# Designing a minibinder against a Rhodobacterales nickel transporter

The target is a nickel transporter from Rhodobacterales, possibly a single domain of it.

Target sequence: MIDWTRVAELRSEIGEDDFAEVIVLFLEEADEVIARLRLGDRTRLAHDLHFLKGSALNIGLSGLAQLCHEGERACTSGQAPLVDLDNLLACHDQSRIQFCAGLATQERQIRNSAKASSPVMSR

Starting binder sequence: MFEEEKKALIKLAKHLSPQLRREFEDMLEYYEDMADDENVSEEGIEFIRAKINKIARILKKLVKRKAQ

A model of the two together, with the target as the first chain:
Amino acid sequence: MIDWTRVAELRSEIGEDDFAEVIVLFLEEADEVIARLRLGDRTRLAHDLHFLKGSALNIGLSGLAQLCHEGERACTSGQAPLVDLDNLLACHDQSRIQFCAGLATQERQIRNSAKASSPVMSR
Amino acid sequence: MFEEEKKALIKLAKHLSPQLRREFEDMLEYYEDMADDENVSEEGIEFIRAKINKIARILKKLVKRKAQ
Repeated sequence: MIDWTRVAELRSEIGEDDFAEVIVLFLEEADEVIARLRLGDRTRLAHDLHFLKGSALNIGLSGLAQLCHEGERACTSGQAPLVDLDNLLACHDQSRIQFCAGLATQERQIRNSAKASSPVMSR
Repeated sequence: MFEEEKKALIKLAKHLSPQLRREFEDMLEYYEDMADDENVSEEGIEFIRAKINKIARILKKLVKRKAQ
């Protein structure tokens, strides 16, 4: 579940030259929180879910953002043990694979179009 | 510990769209909260410093591009 409209907005704002670096930054920050949760560190669970929600929304991982929001609400209402981290971690892994695969496909399509014309980048 | 650097970087982030600005602000606040934990180790502080330096470099690059 990827919001490709958000991805396009981000790409347009940043520009092609820096887009990959910014995406890597946002993914690495999310990955580090996910890694701590995967090791069983629930000591800052509500805080971690809030951070993940914001990062996920920014790069268009809408499915992950929804699960993070629901988990954050569960923590706030005293239901932290009900947070299904296994499902959230699986969603992150699947979303990351879909996101990176979609970006790779877009890069090939952009590169193929560049052989005929390059309205964004010229050589 | 990183309050002055955070304030300067937040001023720079004002040049970005609201969505990008919010993400950079969230990252800076996340690491500042981590650094304010009295139990944070020296290794933890160095990790946080490296993260803030990386965030600052990317933010300054993006802002410089828009200033053109």

All structures and binding effects here are computed rather than measured, and may be mistaken.

## Helices 2 and 3 of the binder

Round 1 pairs D33A with L62S, replacements predicted to impair binding. The binder's Asp33 hydrogen-bonds to target His47, whereas alanine finds no steady partner. Leu62, on binder helix 3, packs against target Asp18 and Val22, but the smaller serine only grazes Asp18. Either loss could matter, and the starting design remains the template.

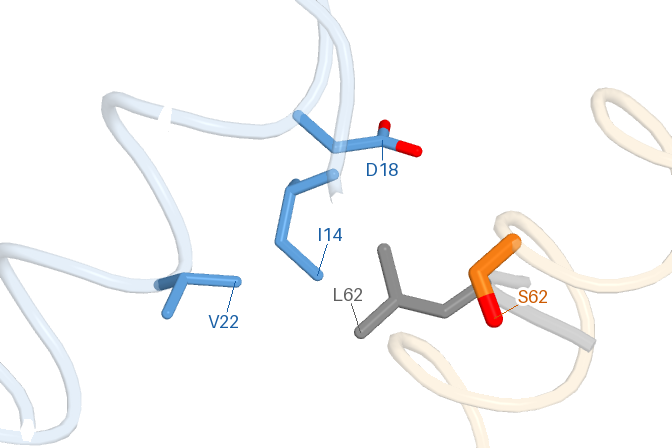
L62S beside target Ile14, Asp18 and Val22, with the old side chain gray, the new one orange and target residues blue. Throughout, dashed lines are the polar contacts of just the one model drawn; the discussion ignores those that don't recur across predictions.

In round 2, L20N with L62W is computed to be unfavorable for binding. Binder position 20, on helix 2, trades packing on target Ile14 and Phe26 for hydrogen bonds to Arg6 and Glu13. Trp62 leaves target Asp18 and Val22 for Leu10 and Ile14. The new contacts apparently cannot make up for the leucines' greasy fit.

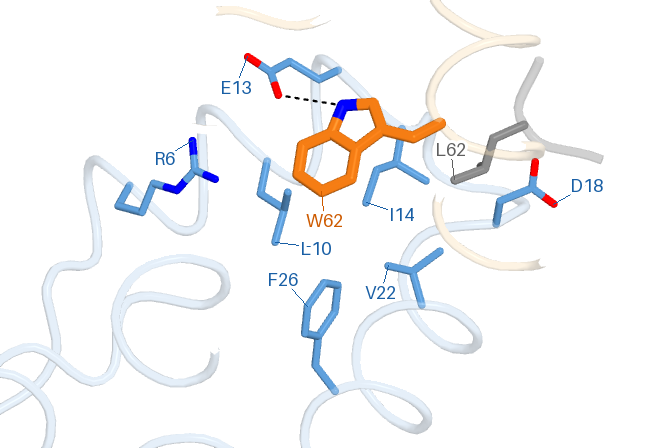
L62W among target Leu10, Ile14, Asp18 and Val22.

Round 3 brings E23A and F47Y, and predicted binding improves. Alanine at binder position 23 gives up glutamate's hydrogen bond to target Ser55 but still rests on Phe26 and Asn58, perhaps avoiding the cost of burying a charge. On helix 3, the hydroxyl of Tyr47 hydrogen-bonds to target Glu32, which phenylalanine scarcely reached. Both replacements enter the template.

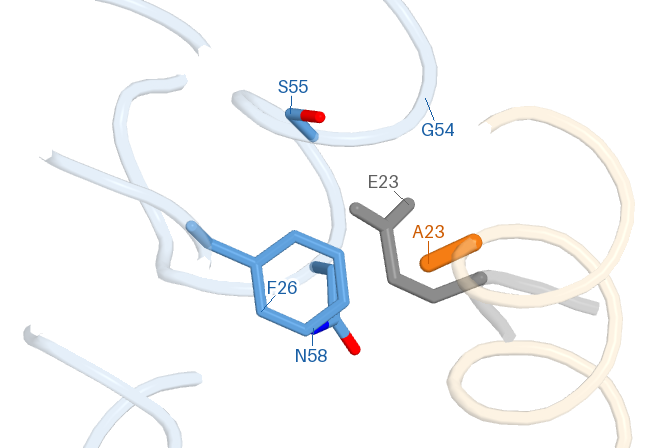
E23A near target Phe26, Ser55 and Asn58.

Round 4 combines M34D with Y47F, which together weaken modelled binding. The binder's Asp34 forms a salt bridge with target Arg44, which methionine only brushed, while Phe47 loses the hydrogen bond to target Glu32. This hints that the tyrosine hydroxyl is useful, though the aspartate may carry its own cost.

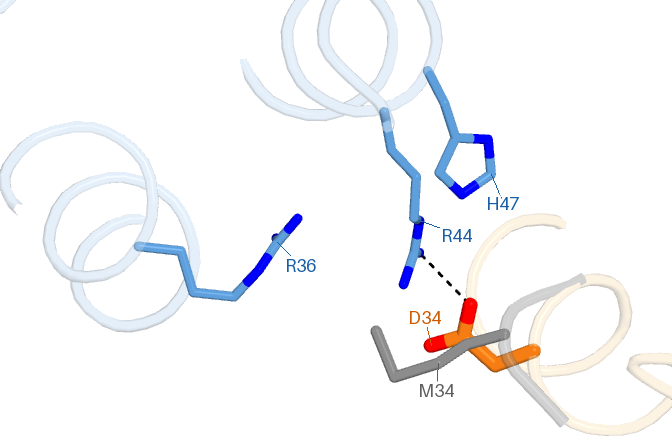
M34D beside target Arg36, Arg44 and His47.

In round 5, D26N with D33N is predicted to be favorable for binding. Both aspartates on binder helix 2 make only glancing contacts in the template. Asn26 packs on target Phe51 and hydrogen-bonds to its backbone, Asn33 hydrogen-bonds to target Arg44, and the binder's Met34 settles against that arginine. Neutral amides can donate as well as accept hydrogen bonds, which may suit this surface. Both replacements join the template.

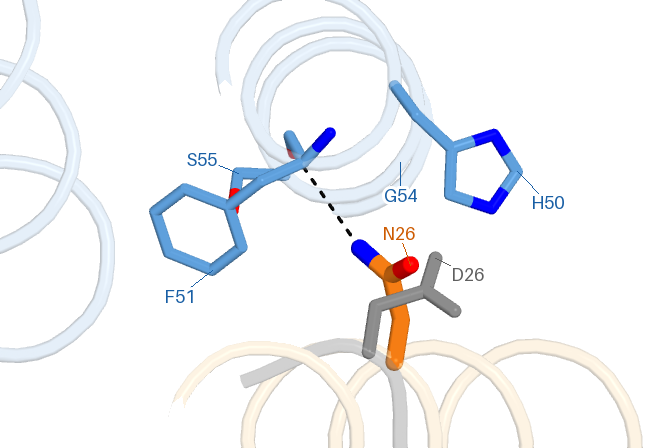
D26N near target His50, Phe51 and Gly54.

## Contacts around target Phe26 and Asp18

Round 6 introduces A23M and I55L, and computed binding worsens sharply. The binder's Met23 reaches target Leu10, while Leu55 on helix 3 hardly meets target Leu25. Meanwhile, binder Leu20 loses target Leu10, and Ser17 and Phe24 also shed contacts. The longer side chain at 23 may be displacing its neighbors.

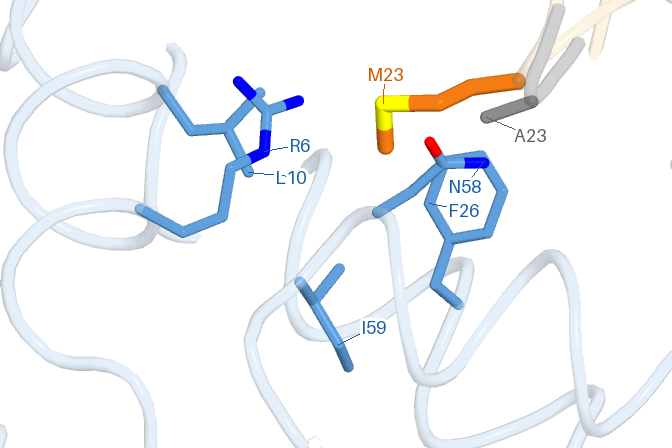
A23M among target Leu10, Phe26 and Asn58.

Round 7's K61R and L62E are predicted to impair binding severely. The binder's Arg61 preserves lysine's salt bridges to target Asp18 and Glu21. Glu62, however, loses target Val22 and puts a negative charge beside Asp18. Repulsion is a likely cause, and several helix 2 contacts disappear as well.

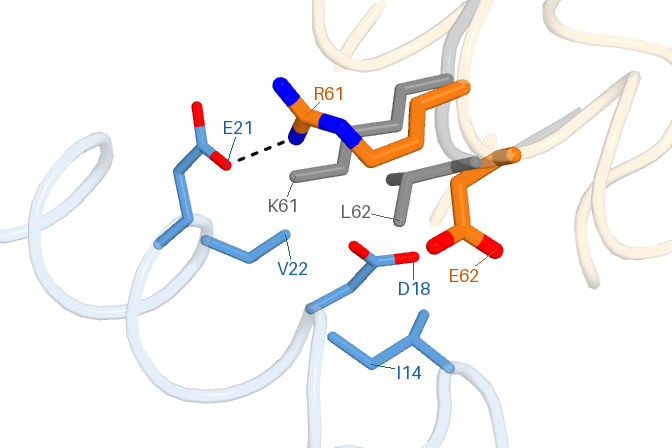
K61R and L62E facing target Ile14, Asp18, Glu21 and Val22.

In round 8, Q19M with A23E is unfavorable for modelled binding. Gln19, on binder helix 2, hydrogen-bonds to target Arg6 and the backbone of Leu57; methionine offers only packing, on Arg6, Glu9 and Leu10. The binder's Glu23 recovers its hydrogen bond to target Ser55, evidently without offsetting the pair's costs.

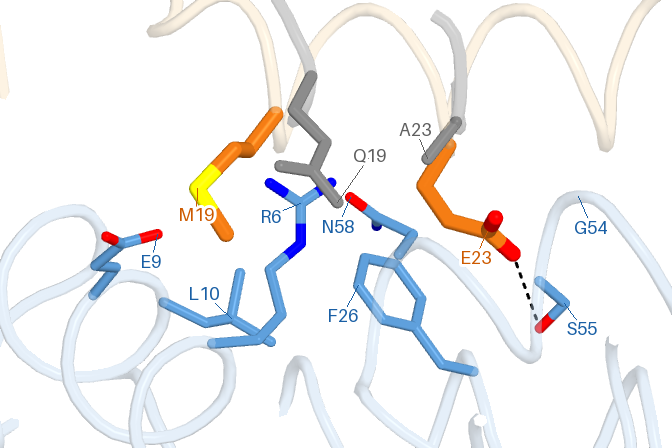
Q19M and A23E near target Arg6, Leu10, Phe26 and Ser55.

## The binder's loop and the face of helix 2

Round 9 makes L16V and Y31F, and predicted binding holds about steady. In the binder's loop, either residue at 16 merely skims target Glu13. Phe31 loses tyrosine's hydrogen bond to target Glu29 but keeps the packing, suggesting that this hydroxyl is dispensable. The template is unchanged.

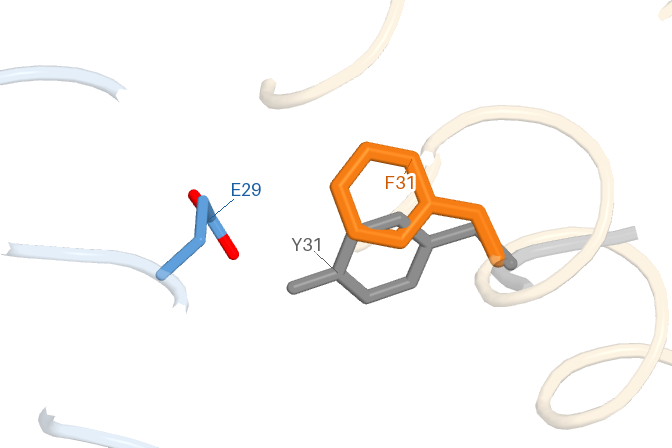
Y31F against target Glu29.

Round 10 joins Q19F to M34L, greatly weakening computed binding. The binder's Phe19 lies against target Arg6, Leu57 and Asn58 but cannot supply glutamine's hydrogen bonds. Leu34 packs on target Arg44 as methionine does, so suspicion falls mainly on position 19.

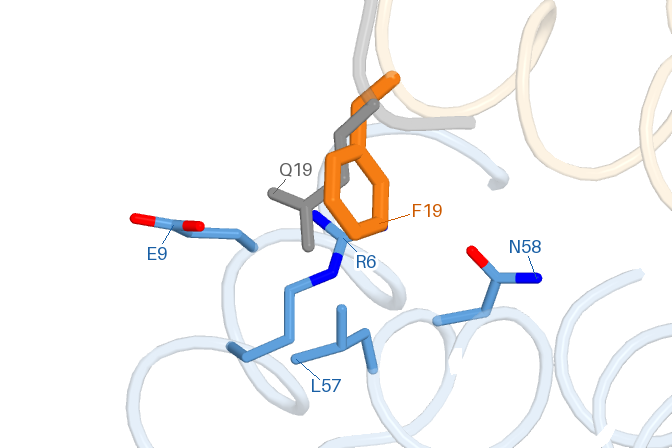
Q19F near target Arg6, Leu57 and Asn58.

In round 11, Q19I with Y31D is expected to be unfavorable for binding. The binder's Ile19 exchanges hydrogen bonds for nonpolar contact with target Arg6, Glu9 and Leu10. Asp31 removes the ring that packs on target Glu29 and sets a like charge nearby. Both changes plausibly contribute.

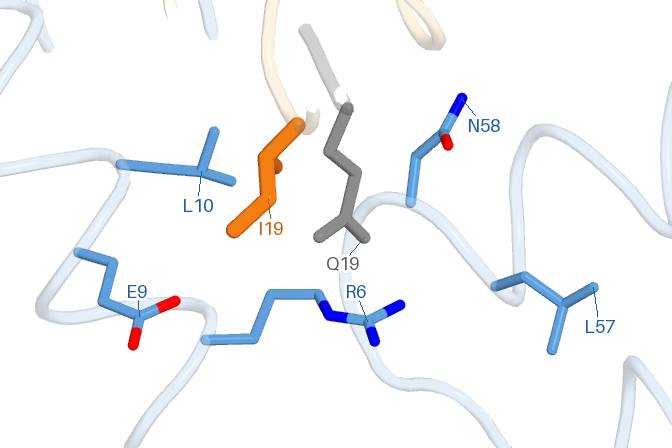
Q19I beside target Arg6, Glu9 and Leu10.

Round 12 brings N26A and Y30W, and predicted binding falls steeply. The binder's Ala26 loses the backbone hydrogen bond and most of its contact with target Phe51. Trp30 retains tyrosine's packing on target Val33, His47 and Phe51 and its hydrogen bond to Asp48, but not the one to Arg36. Precise polar contacts seem to matter here.

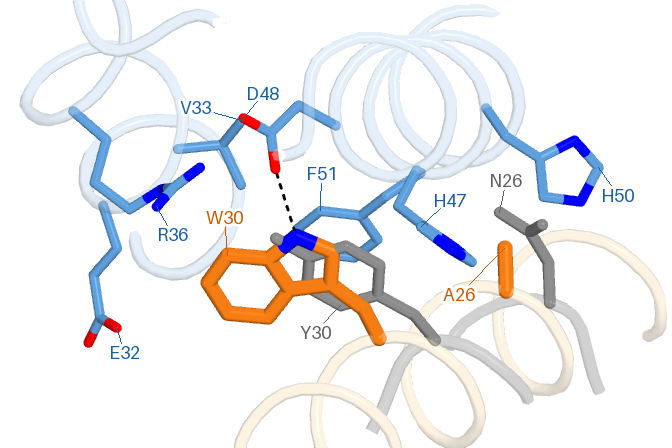
N26A and Y30W among target Val33, Arg36, Asp48 and Phe51.

Round 13's L16H and Q19F substantially impair modelled binding. The binder's His16 just brushes target Ile14, and Phe19, lacking glutamine's hydrogen bonds, now makes little contact with target Arg6 or Asn58. A large drop with a different partner replacement strengthens the case against phenylalanine at 19.

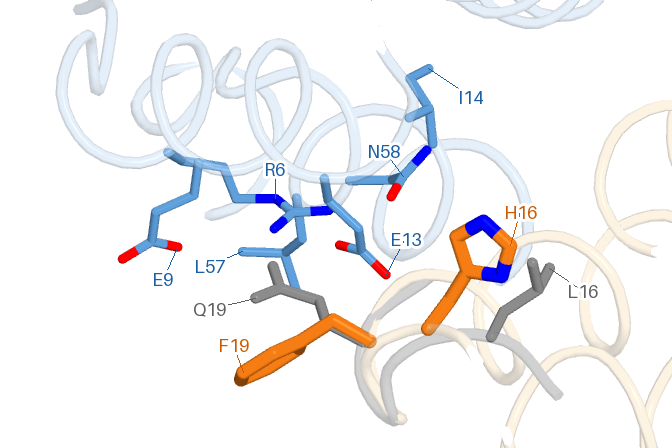
L16H and Q19F near target Arg6, Ile14 and Asn58.

## The end of helix 3 and the target's aromatic patch

In round 14, L16F with R65M is roughly neutral for predicted binding. The binder's Phe16 gains packing on target Glu13, while Met65 surrenders arginine's salt bridges to target Asp17 and Asp18. Those bridges may be worth little, or the new packing may compensate; the contacts cannot settle which. Neither replacement is kept.

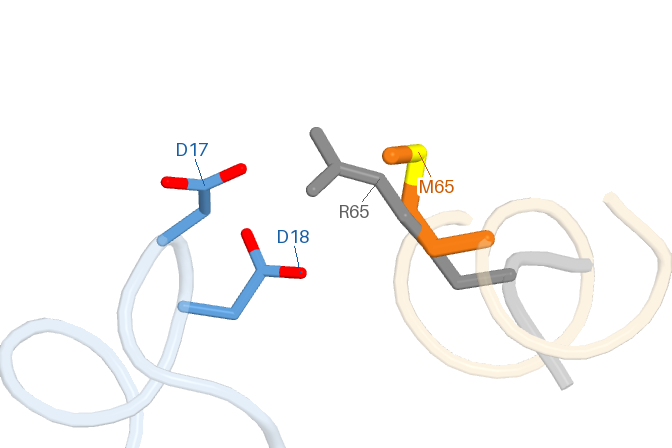
R65M beside target Asp17 and Asp18.

Round 15 makes L20W and R65Y, and computed binding worsens greatly. The binder's Trp20 adds target Val22 and Phe26 to leucine's contacts and hydrogen-bonds to Glu13, but binder Phe24 loses target Leu25 and Phe26. Tyr65 trades the salt bridges for packing on target Ile14. Since round 14 tolerates losing those bridges, crowding by the new rings is the likelier explanation.

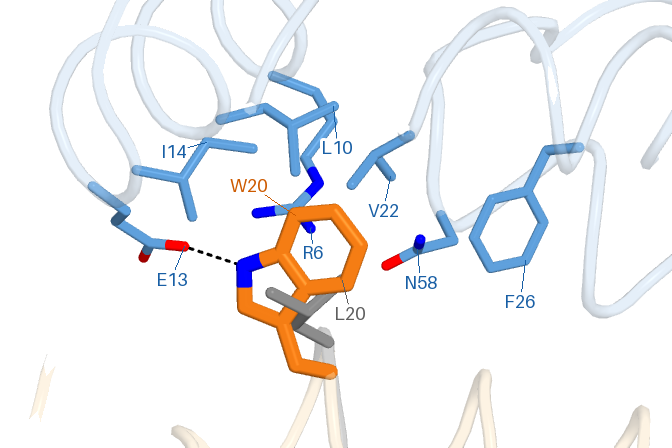
L20W among target Leu10, Glu13, Ile14, Val22 and Phe26.

Round 16 pairs A23H with N26D, replacements predicted to impair binding. The binder's His23 hydrogen-bonds to target Ser55 but leaves Asn58. Asp26 hydrogen-bonds to target His50 instead of the Phe51 backbone, for which it has no side-chain donor. The new bonds appear to be a poor exchange.

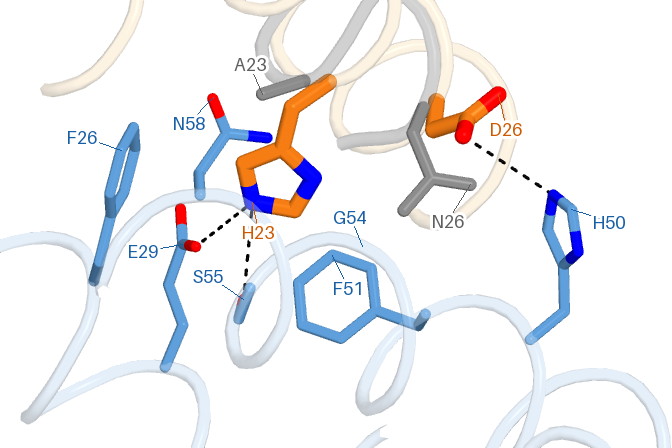
A23H and N26D near target Phe26, His50, Phe51 and Ser55.

## What the target asks of a binder

The best design is the round 5 template, carrying E23A, D26N, D33N and F47Y. It is predicted to bind far better than the start, with a confidently modelled interface.

Final binder sequence: MFEEEKKALIKLAKHLSPQLRRAFENMLEYYENMADDENVSEEGIEYIRAKINKIARILKKLVKRKAQ

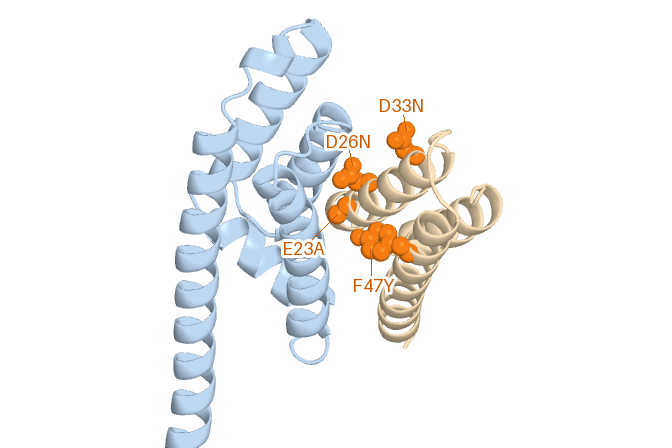
The final complex, with the target pale blue, the binder pale orange and side chains that differ from the start as orange spheres.

Because replacements come in pairs, individual preferences are inferences. The predictions favor a closely fitted nonpolar core: leucines at binder positions 20 and 62 over target Ile14, and a small alanine at 23 against target Phe26. Binder Phe24 and Met27, never varied, cover target Leu25 and Phe26.

Around that core, they favor neutral hydrogen-bonding side chains: binder Gln19 for target Arg6 and Leu57, Asn26 for Phe51, Tyr30 for Arg36 and Asp48, Asn33 for Arg44, and Tyr47 for Glu32. Binder position 31 accepts tyrosine or phenylalanine. Lysines at binder positions 51, 54 and 61 complement the target's acidic side chains, while positions 16 and 65 tolerate some change.

The predictions disfavor nonpolar residues at binder position 19, anything tried that is larger than alanine at 23, departures from leucine at 20 and 62, and acids at 31 and 62, where they face the target's own negative charges.